User: The target is a DNA-binding transcriptional regulator of the ArsR family, from Pseudomonadota.

Target sequence, with residues cited unprefixed: MDTKQTLAALAALAQESRLAVFRLLVQAGPTGLAASKIGEQLAIAPSSLSFHLKELSHAGLIVSRQEGRFVIYSADTGTMHGLIGFLTENCCGGGTC

Starting antibody Fv, numbered sequentially along its heavy (H:) and light (L:) chains: VH: EVQLVQSGAEVKKPGSSVKVSCKASGGTFSLSVITWVRQAPGQGLEWMGGILIILYFTHYAQKFQGRVTITADESTSTAYMELSSLRSEDTAVYYCARKDITPPGEISWGQGTLVTVSS VL: NFMLTQPHSVSESPGKTVTISCTRSSGSFGYNSAAWYQQRPGSAPTTVIYRNSNRASGVPDRFSGSIDSSSNSASLTISGLKTEDEADYYCQSGDVSQRARVFGGGTKLTVL

Co-folded model of the target and the binder:
């Protein structure tokens, strides 16, 4: 993950609601969550949540897939691990903690 | 000054679960990695897993996958390690260790928690 | 998975110098730093060296860490040995590709 991609990801996470959404999706793992479940668990109105999901997606932090009639969101594995590596640089020797 | 204080010793029966706490002070708790390490009597250190708190990202050693759950509560600056389906070979001292992301630093260790699994 | 191999024990006289090795079976210390921990009998471990060569707070200058890329090994060197240095010493490193952390088996240092 290059410096430009990293800065874009950090900028997208520099907002309380977007950080909370991303954390929830990290915890949900590859299974992910539908937008309605995210909004319910975080008490975020649907229009605000749609904006946050768009911002996170544009920064490469989340992806979506179709499961029947539902759109399921999950954290992008590559971007997540790249961000973890950046945040833990020098304390974990570039490796996992 | 970073300090880690763990919960007290526990005696458990086989098949049960144990949850050890690790209360952190100093620094910014969310900007740290908390890891769990155990040491069976007369043995070396064994890495169990850890959590990068800011992202709530957990990673477990393959040996413990499915039996260990690591969590954190930012409101109390406390991390937890829960080990289920205990057996006698799980008797060990369990340590938490903390590494700050910023500034990147040395690992600080808790005092250890003895967990004894016996019938 | 990878392994970190340490000698089981080393001994040396007070005032002398000892070096404890830690050899990595795969991957490299170039991308995965080494740390060293001291554990006295009955006590929790304490950090001695982190990020290959940085001394932890309160650790005397006579403790040093180094990496030898050619042998893919880390070393902890203790000069001016004192009787209080008698302890178990563990190296630790990670592996980016396996997303794992591993401890060496530990080295018992005896100061005679």
């Amino acid at each position: 993950m290059d410096t430009k991609q990293t800065l874009a990801a950090l900028a997208a996470l520099a907002q309380e609601s977007r950080l909370a959404v991303f954390r929830l999706l990290v915890q949900a793992g590859p299974t992910g969550l539908a937008a309605s479940k995210i909004g319910e668990q975080l008490a975020i109105a649907p229009s605000s949540l749609s904006f946050h999901l768009k911002e996170l997606s544009h920064a490469g932090l989340i992806v979506s897939r179709q499961e029947g009639r539902f759109v399921i969101y999950s954290a992008d594995t590559g971007t997540m691990h790249g961000l973890i590596g950046f945040l833990t640089e020098n304390c974990c020797g570039g490796g996992t903690c | 000054e970073v300090q880690l204080v763990q919960s007290g010793a526990e005696v458990k029966k086989p098949g049960s679960s144990v949850k050890v706490s690790c209360k952190a002070s100093g620094g910014t708790f969310s900007l740290s990695v908390i890891t769990w390490v155990r040491q069976a009597p007369g043995q070396g250190l064994e890495w169990m897993g850890g959590i990068l708190i800011i992202l709530y990202f957990t990673h477990y050693a393959q040996k413990f996958q499915g039996r260990v759950t690591i969590t954190a509560d930012e409101s109390t600056s406390t991390a937890y390690m829960e080990l289920s389906s205990l057996r006698s070979e799980d008797t060990a001292v369990y340590y938490c260790a903390r590494k700050d992301i910023t500034p990147p630093g040395e690992i600080s260790w808790g005092q250890g928690t003895l967990v004894t699994v016996s019938s | 998975n990878f392994m970190l191999t340490q000698p089981h024990s080393v001994s040396e006289s007070p005032g002398k110098t000892v070096t404890i090795s830690c050899t990595r079976s795969s991957g490299s210390f170039g991308y995965n730093s080494a740390a060293w921990y001291q554990q006295r009998p009955g006590s929790a471990p304490t950090t001695v060296i982190y990020r290959n060569s940085n001394r932890a707070s309160g650790v005397p200058d006579r403790f040093s860490g180094s990496i030898d890329s050619s042998s893919n090994s880390a070393s902890l060197t203790i000069s001016g040995l004192k009787t209080e240095d008698e302890a178990d010493y563990y190296c630790q490193s990670g592996d980016v590709s396996q997303r794992a952390r591993v401890f060496g088996g530990g080295t018992k240092l005896t100061v005679l």

Model: All structures and effects on binding here are computed predictions, not laboratory measurements.

User: Is H:D100S expected to enhance or reduce affinity?

Model: It is expected to do neither, so the starting design remains the parent, the best design so far. The swap removes a negative charge from CDR-H3, but neither version is placed reliably enough on the target to read contacts.

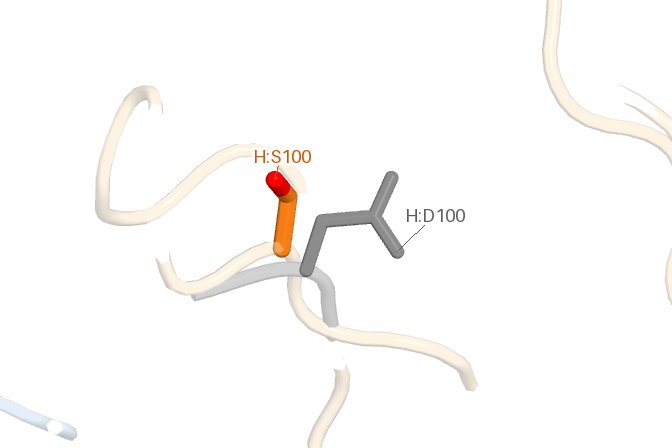
H:D100S, with the old side chain gray and the new orange; target residues, blue in close-ups, are too distant to appear here. The close-ups each come from a single predicted structure, whose polar contacts are dashed; the discussion ignores those that don't recur across predictions.

User: Should the L:Y31R variant bind worse than the parent?

Model: No, it is predicted to bind better and becomes the parent. With L:Tyr31 the binding mode was uncertain, whereas L:Arg31, in CDR-L1, now grazes Gly93. So faint a contact does little to explain the gain.

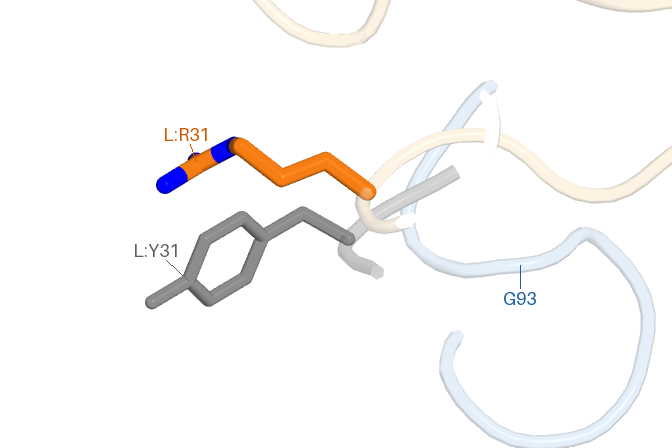
L:Y31R beside the target's Gly93.

User: In the model, does H:P103V tighten or loosen the complex?

Model: It tightens the modelled complex and is carried forward. Neither proline nor valine at this CDR-H3 position touches the target consistently. Elsewhere, H:Ile101 gains contact with Cys91, and L:Arg51 with Cys92 and Gly93. Removing proline's backbone constraint may let the loop settle more favorably.

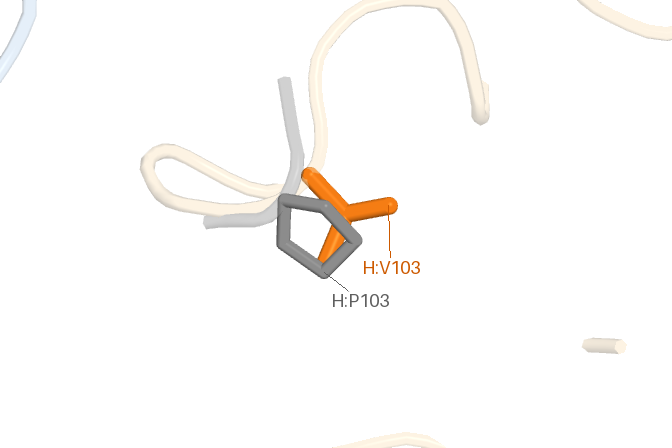
H:P103V, with no target residue near enough to show.

User: Is the variant with H:F57V and L:N32H predicted to be the better binder?

Model: No, it is predicted to be far worse. In CDR-H2, H:Phe57 lies against Val26, Met80 and Ile84, and the smaller valine no longer reaches Met80. Neither residue at L:32, in CDR-L1, makes a lasting contact. H:Lys99 picks up Cys92, while L:Arg51 loses it and adds a hydrogen bond to Asn90. An underfilled hydrophobic patch is a plausible cause, though the swaps are not separated.

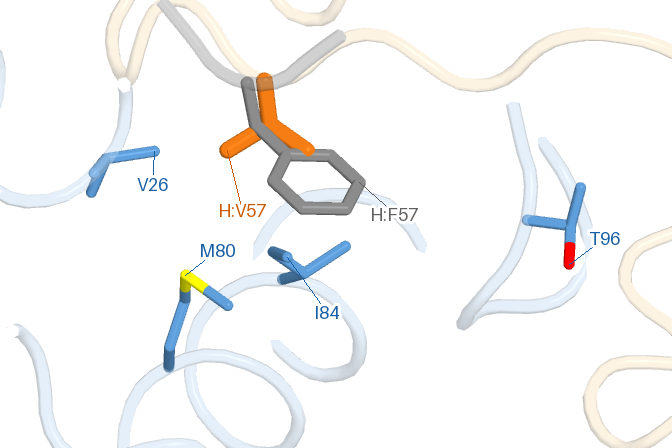
H:F57V with the target's Val26, Met80, Ile84 and Thr96.

User: Say whether L:R101M raises predicted binding.

Model: It doesn't; predicted binding falls. L:Arg101, in CDR-L3, rests against Cys97 and hydrogen-bonds to its backbone. Methionine's side chain cannot donate that bond and only brushes Thr96. H:Pro104 also leaves Asn90, and L:Arg51 loses its Asn90 backbone bond and Cys92 contact. Arginine may help hold the target's tail in place for these neighbors.

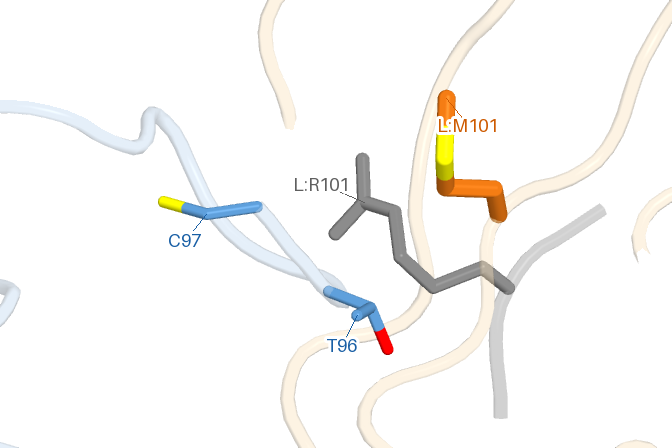
L:R101M with the target's Thr96 and Cys97.

User: Is H:L55Y expected to enhance or reduce affinity?

Model: It is expected to reduce it. H:Leu55, in CDR-H2, nestles among the helical residues Phe22, Leu83 and Leu87. Tyrosine reaches Leu13 and Leu19 but gives up Leu83. H:Phe57 gains Phe22 and Leu83, H:Leu52 trades Ile84 and Thr88 for Leu87, and L:Arg51 loses Cys92. The larger ring seems to buy its new contacts by disturbing the surrounding fit.

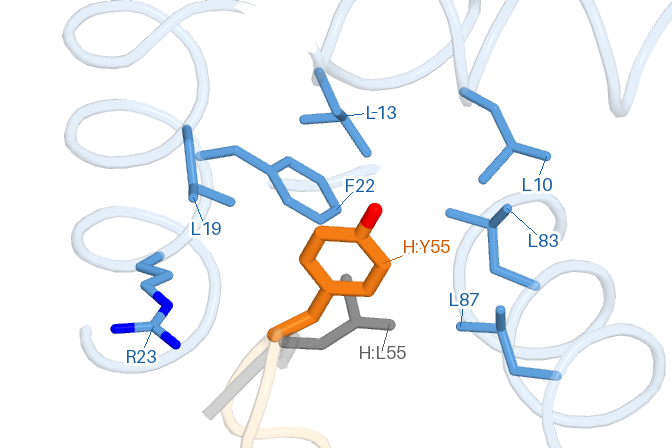
H:L55Y among the target's Leu13, Leu19, Phe22, Leu83 and Leu87.

User: Should the L:R51S variant bind worse than the parent?

Model: Yes, far worse in the prediction. L:Arg51, in CDR-L2, lies along Asn90, Cys92 and Gly93, where a target helix ends, and hydrogen-bonds to the Asn90 backbone. Serine offers only a bond to the Gly93 backbone. Helix ends like this expose carbonyl oxygens, which probably suit a long, positively charged donor.

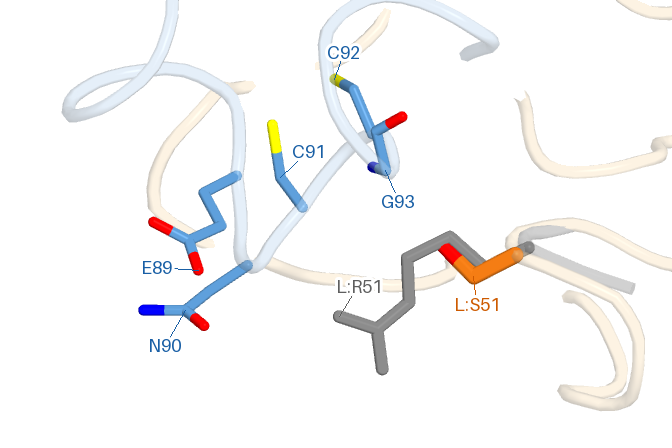
L:R51S beside the target's Glu89 through Gly93.

User: Does H:L52W tighten or loosen the modelled complex?

Model: It loosens the modelled complex greatly. H:Leu52, in CDR-H2, sits against Ile84 and Thr88. Tryptophan adds Leu87 and Cys92, but the binder shifts. New contacts form, including a salt bridge from L:Arg31 to Glu89, while H:Leu55 loses Leu87, H:Tyr56 loses Arg23 and H:Phe57 loses Val26. The bulky ring appears to lever its own loop out of position.

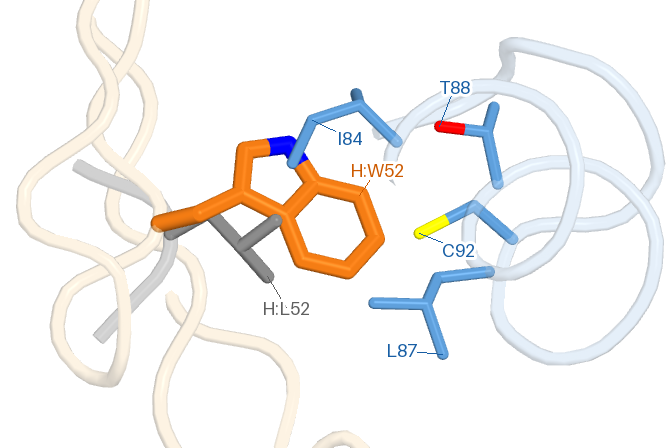
H:L52W with the target's Ile84, Leu87, Thr88 and Cys92.

User: Is the L:Y50M variant predicted to be the better binder?

Model: No, it is predicted to be worse. The framework residue L:Tyr50 only skims Asn90 and Cys91, and methionine has no consistent contact. H:Lys99 gains packing and a hydrogen bond at Cys91, but H:Pro104 loses Asn90 and L:Arg51 loses Cys92. The ring may matter mainly as a support for its neighbors.

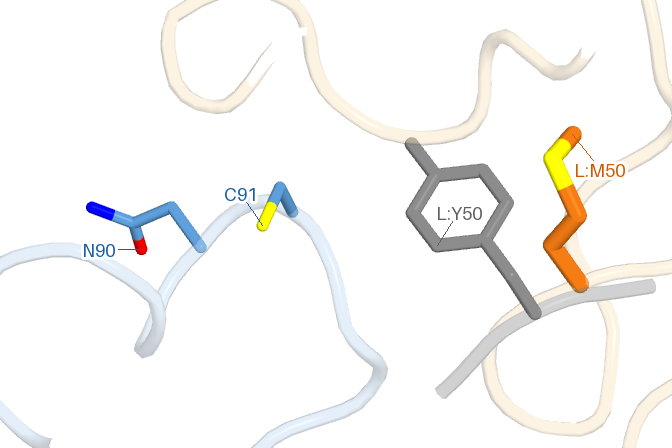
L:Y50M near the target's Asn90 and Cys91.

User: Say whether L:R51Q raises computed binding.

Model: It doesn't; computed binding drops. Glutamine keeps the hydrogen bond to the Asn90 backbone but loses arginine's packing along Asn90, Cys92 and Gly93. That bond alone seems insufficient, although keeping it may be why glutamine costs less than serine.

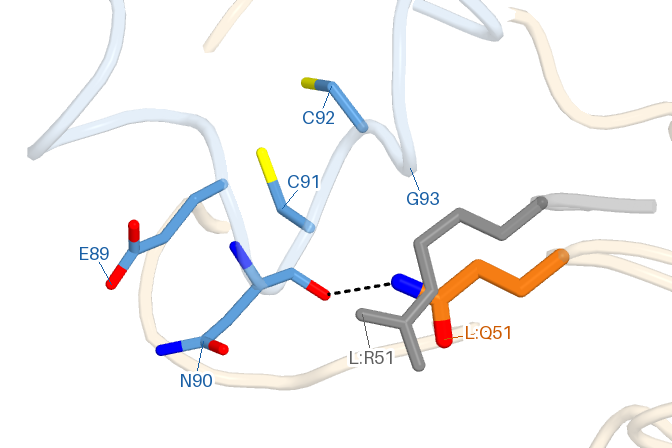
L:R51Q beside the target's Glu89 through Gly93.

User: Are H:K99M and H:I101F together expected to enhance or reduce affinity?

Model: They are expected to reduce it sharply. In CDR-H3, H:Lys99 lightly touches Cys91, Cys92 and Cys97, and methionine settles more firmly against Cys91 and Cys97. H:Ile101 contacts Leu87 and Cys91, whereas phenylalanine keeps only Leu87. H:Leu55 loses Leu87, and L:Arg51 loses its Asn90 bond and Cys92 contact. Crowding is possible, but neither swap can be blamed alone.

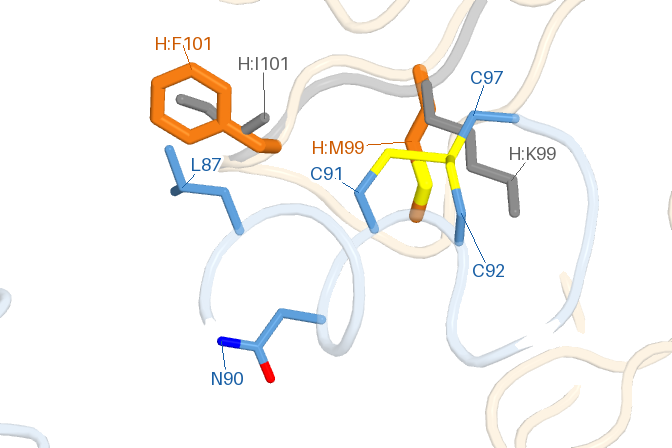
H:K99M and H:I101F with the target's Leu87, Cys91, Cys92 and Cys97, the parent overlaid on the new pose.

User: Should the variant with H:Y56H and L:R99H bind worse than the parent?

Model: No, it is predicted to bind better, and both swaps are kept. In CDR-H2, H:His56 retains tyrosine's contacts with Arg23 and Gln27, and its backbone now hydrogen-bonds to Gln27. In CDR-L3, L:His99 gives up arginine's hydrogen bond and packing with His81, merely grazing His81 and Thr96. H:Phe57 gains His81, and H:Pro104 loses Asn90. This trial cannot divide the credit.

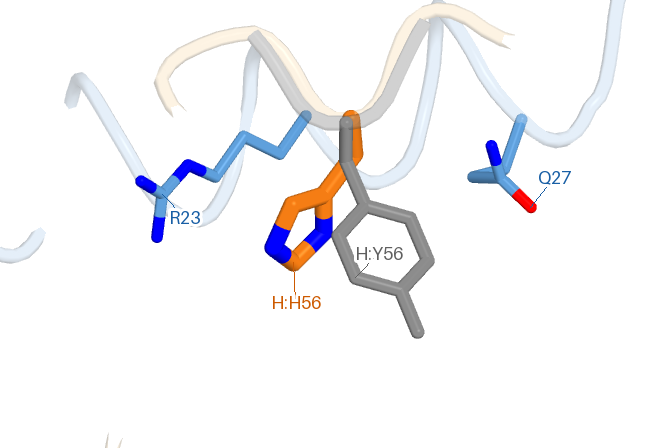
H:Y56H with the target's Arg23 and Gln27.

User: In the model, do H:L55W and L:R101G together tighten or loosen the complex?

Model: They loosen it severely, and the model no longer finds a reliable placement. In the parent, H:Leu55 fits against Phe22, Leu83 and Leu87, while L:Arg101 touches and hydrogen-bonds to Thr96. Added bulk at H:55 and a missing side chain at L:101 could each hurt, as earlier swaps there suggest.

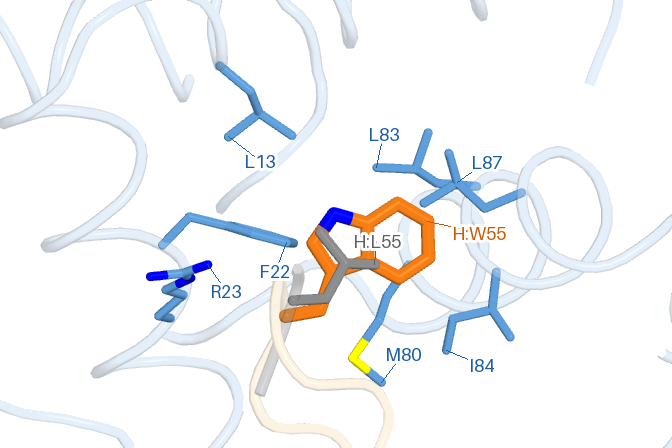
H:L55W overlaid on the parent's pose, with target residues including Phe22, Leu83 and Leu87.

User: Is the L:H99R variant predicted to be the better binder?

Model: No, it is predicted to be worse, although arginine replaces histidine's glancing contacts with packing and a hydrogen bond at His81. Because H:His56 stays, this trial isolates a preference for L:His99 in this parent. The contacts do not explain it.

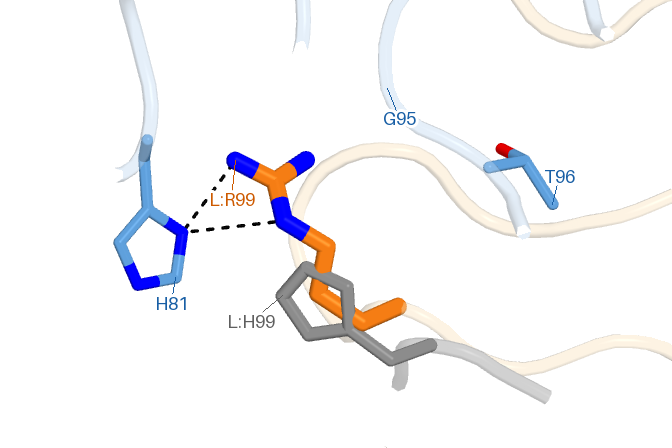
L:H99R with the target's His81, Gly95 and Thr96.

User: Say whether H:T58S with L:R101Y raises predicted binding.

Model: It doesn't; the pair lowers predicted binding. Serine loses the faint contact of H:Thr58, in CDR-H2, with Gln27. L:Tyr101 rests on Asn90, abandoning arginine's hold on Thr96. The binder shifts, gaining contacts with Leu13 and Leu19 but losing others, including the H:Ile53 backbone bond to Arg23. Releasing the tail may contribute, but either swap could be responsible.

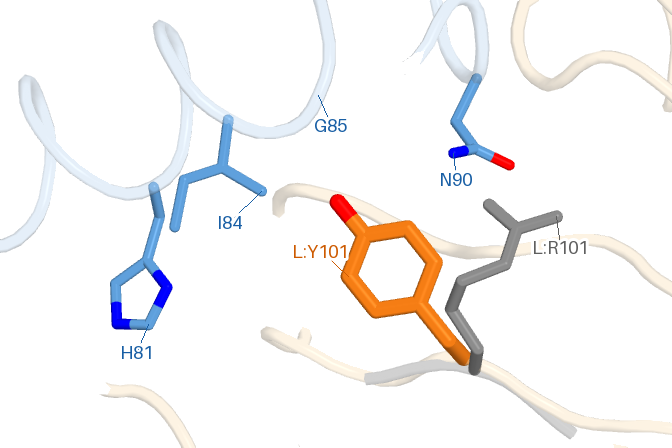
L:R101Y with the target's His81, Ile84, Gly85 and Asn90, the parent overlaid on the new pose.

User: On the current parent, is H:D100S expected to enhance or reduce affinity?

Model: It is expected to enhance it, and the swap is kept. Aspartate and serine both just brush Cys91, but L:His99 gains a hydrogen bond to His81, so the benefit may be indirect. The same swap made no clear difference in the starting design, perhaps because there was no settled interface to refine.

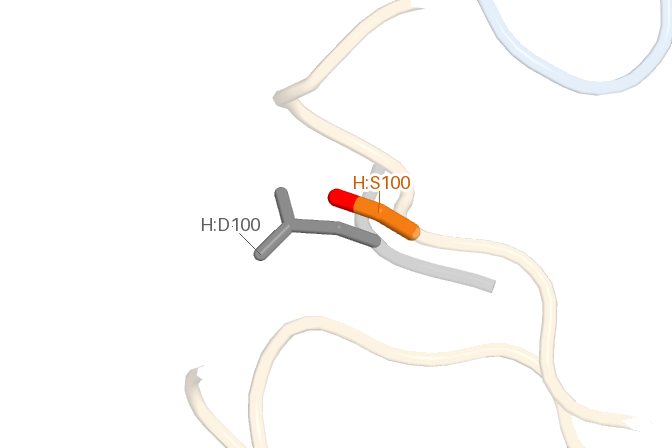
H:D100S, with no target residue near enough to show.

User: Should L:R51S make this parent bind worse?

Model: Yes, it is again predicted to bind far worse. Here L:Arg51 forms a salt bridge with Glu89, hydrogen-bonds to its backbone and lies along Asn90 through Gly93. Serine holds none of these. The binder moves, and the hydrogen bonds from L:Ser33 to Cys92 and L:His99 to His81 disappear, suggesting that arginine anchors the light chain.

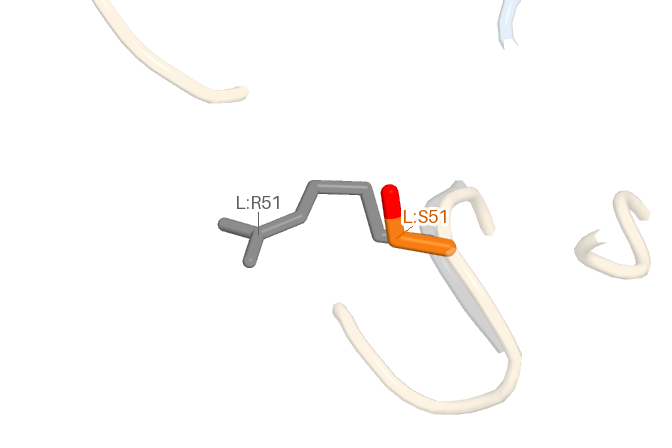
L:R51S, with the parent overlaid on the new pose and no target residue near enough to show.

User: Which design is best overall?

Model: The one carrying H:Y56H, H:D100S, H:P103V, L:Y31R and L:R99H. It is predicted to bind far better than the start, with a confidently modelled interface.

Its sequence: VH: EVQLVQSGAEVKKPGSSVKVSCKASGGTFSLSVITWVRQAPGQGLEWMGGILIILHFTHYAQKFQGRVTITADESTSTAYMELSSLRSEDTAVYYCARKSITVPGEISWGQGTLVTVSS VL: NFMLTQPHSVSESPGKTVTISCTRSSGSFGRNSAAWYQQRPGSAPTTVIYRNSNRASGVPDRFSGSIDSSSNSASLTISGLKTEDEADYYCQSGDVSQHARVFGGGTKLTVL

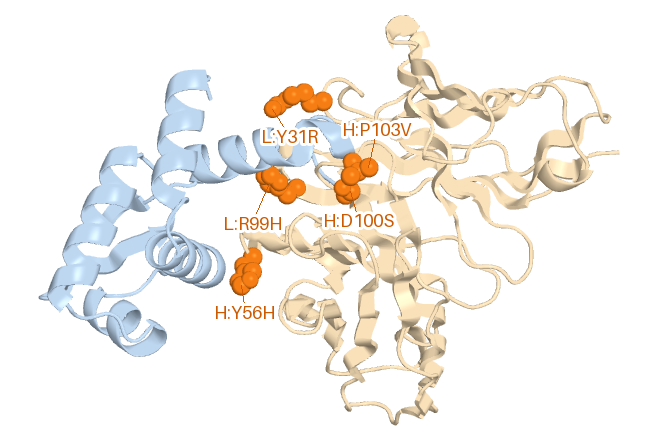
The whole final complex, with the target pale blue, the binder pale orange and side chains that differ from the start as orange spheres.

User: What does this target want from a binder?

Model: The predictions favor a closely fitted, hydrophobic CDR-H2 against the target's helices: H:Leu52 on Ile84, Leu87 and Thr88, H:Leu55 on Phe22, Leu83 and Leu87, and the ring of H:Phe57 on Val26, Met80, His81 and Ile84. At the polar edge, H:His56 meets Arg23 and Gln27, while Arg23 also hydrogen-bonds to the H:Ile54 backbone and forms a salt bridge with H:Glu74.

Along the helix end and tail, they favor long, positive hydrogen-bond donors: L:Arg51 across Glu89 through Gly93, and L:Arg101 at Thr96 and Cys97. L:Ser33 bonds to the Cys92 backbone, and histidine is preferred to arginine at L:99, facing His81. They also favor H:Ser100, H:Val103, L:Arg31 and L:Tyr50, despite little direct contact.

They disfavor large aromatics at H:52 and H:55, replacing L:Arg51 or L:Arg101 and, on the evidence of paired swaps only, shrinking H:Phe57 or combining H:K99M with H:I101F. An extra contact seems worth little when it displaces neighbors that already fit.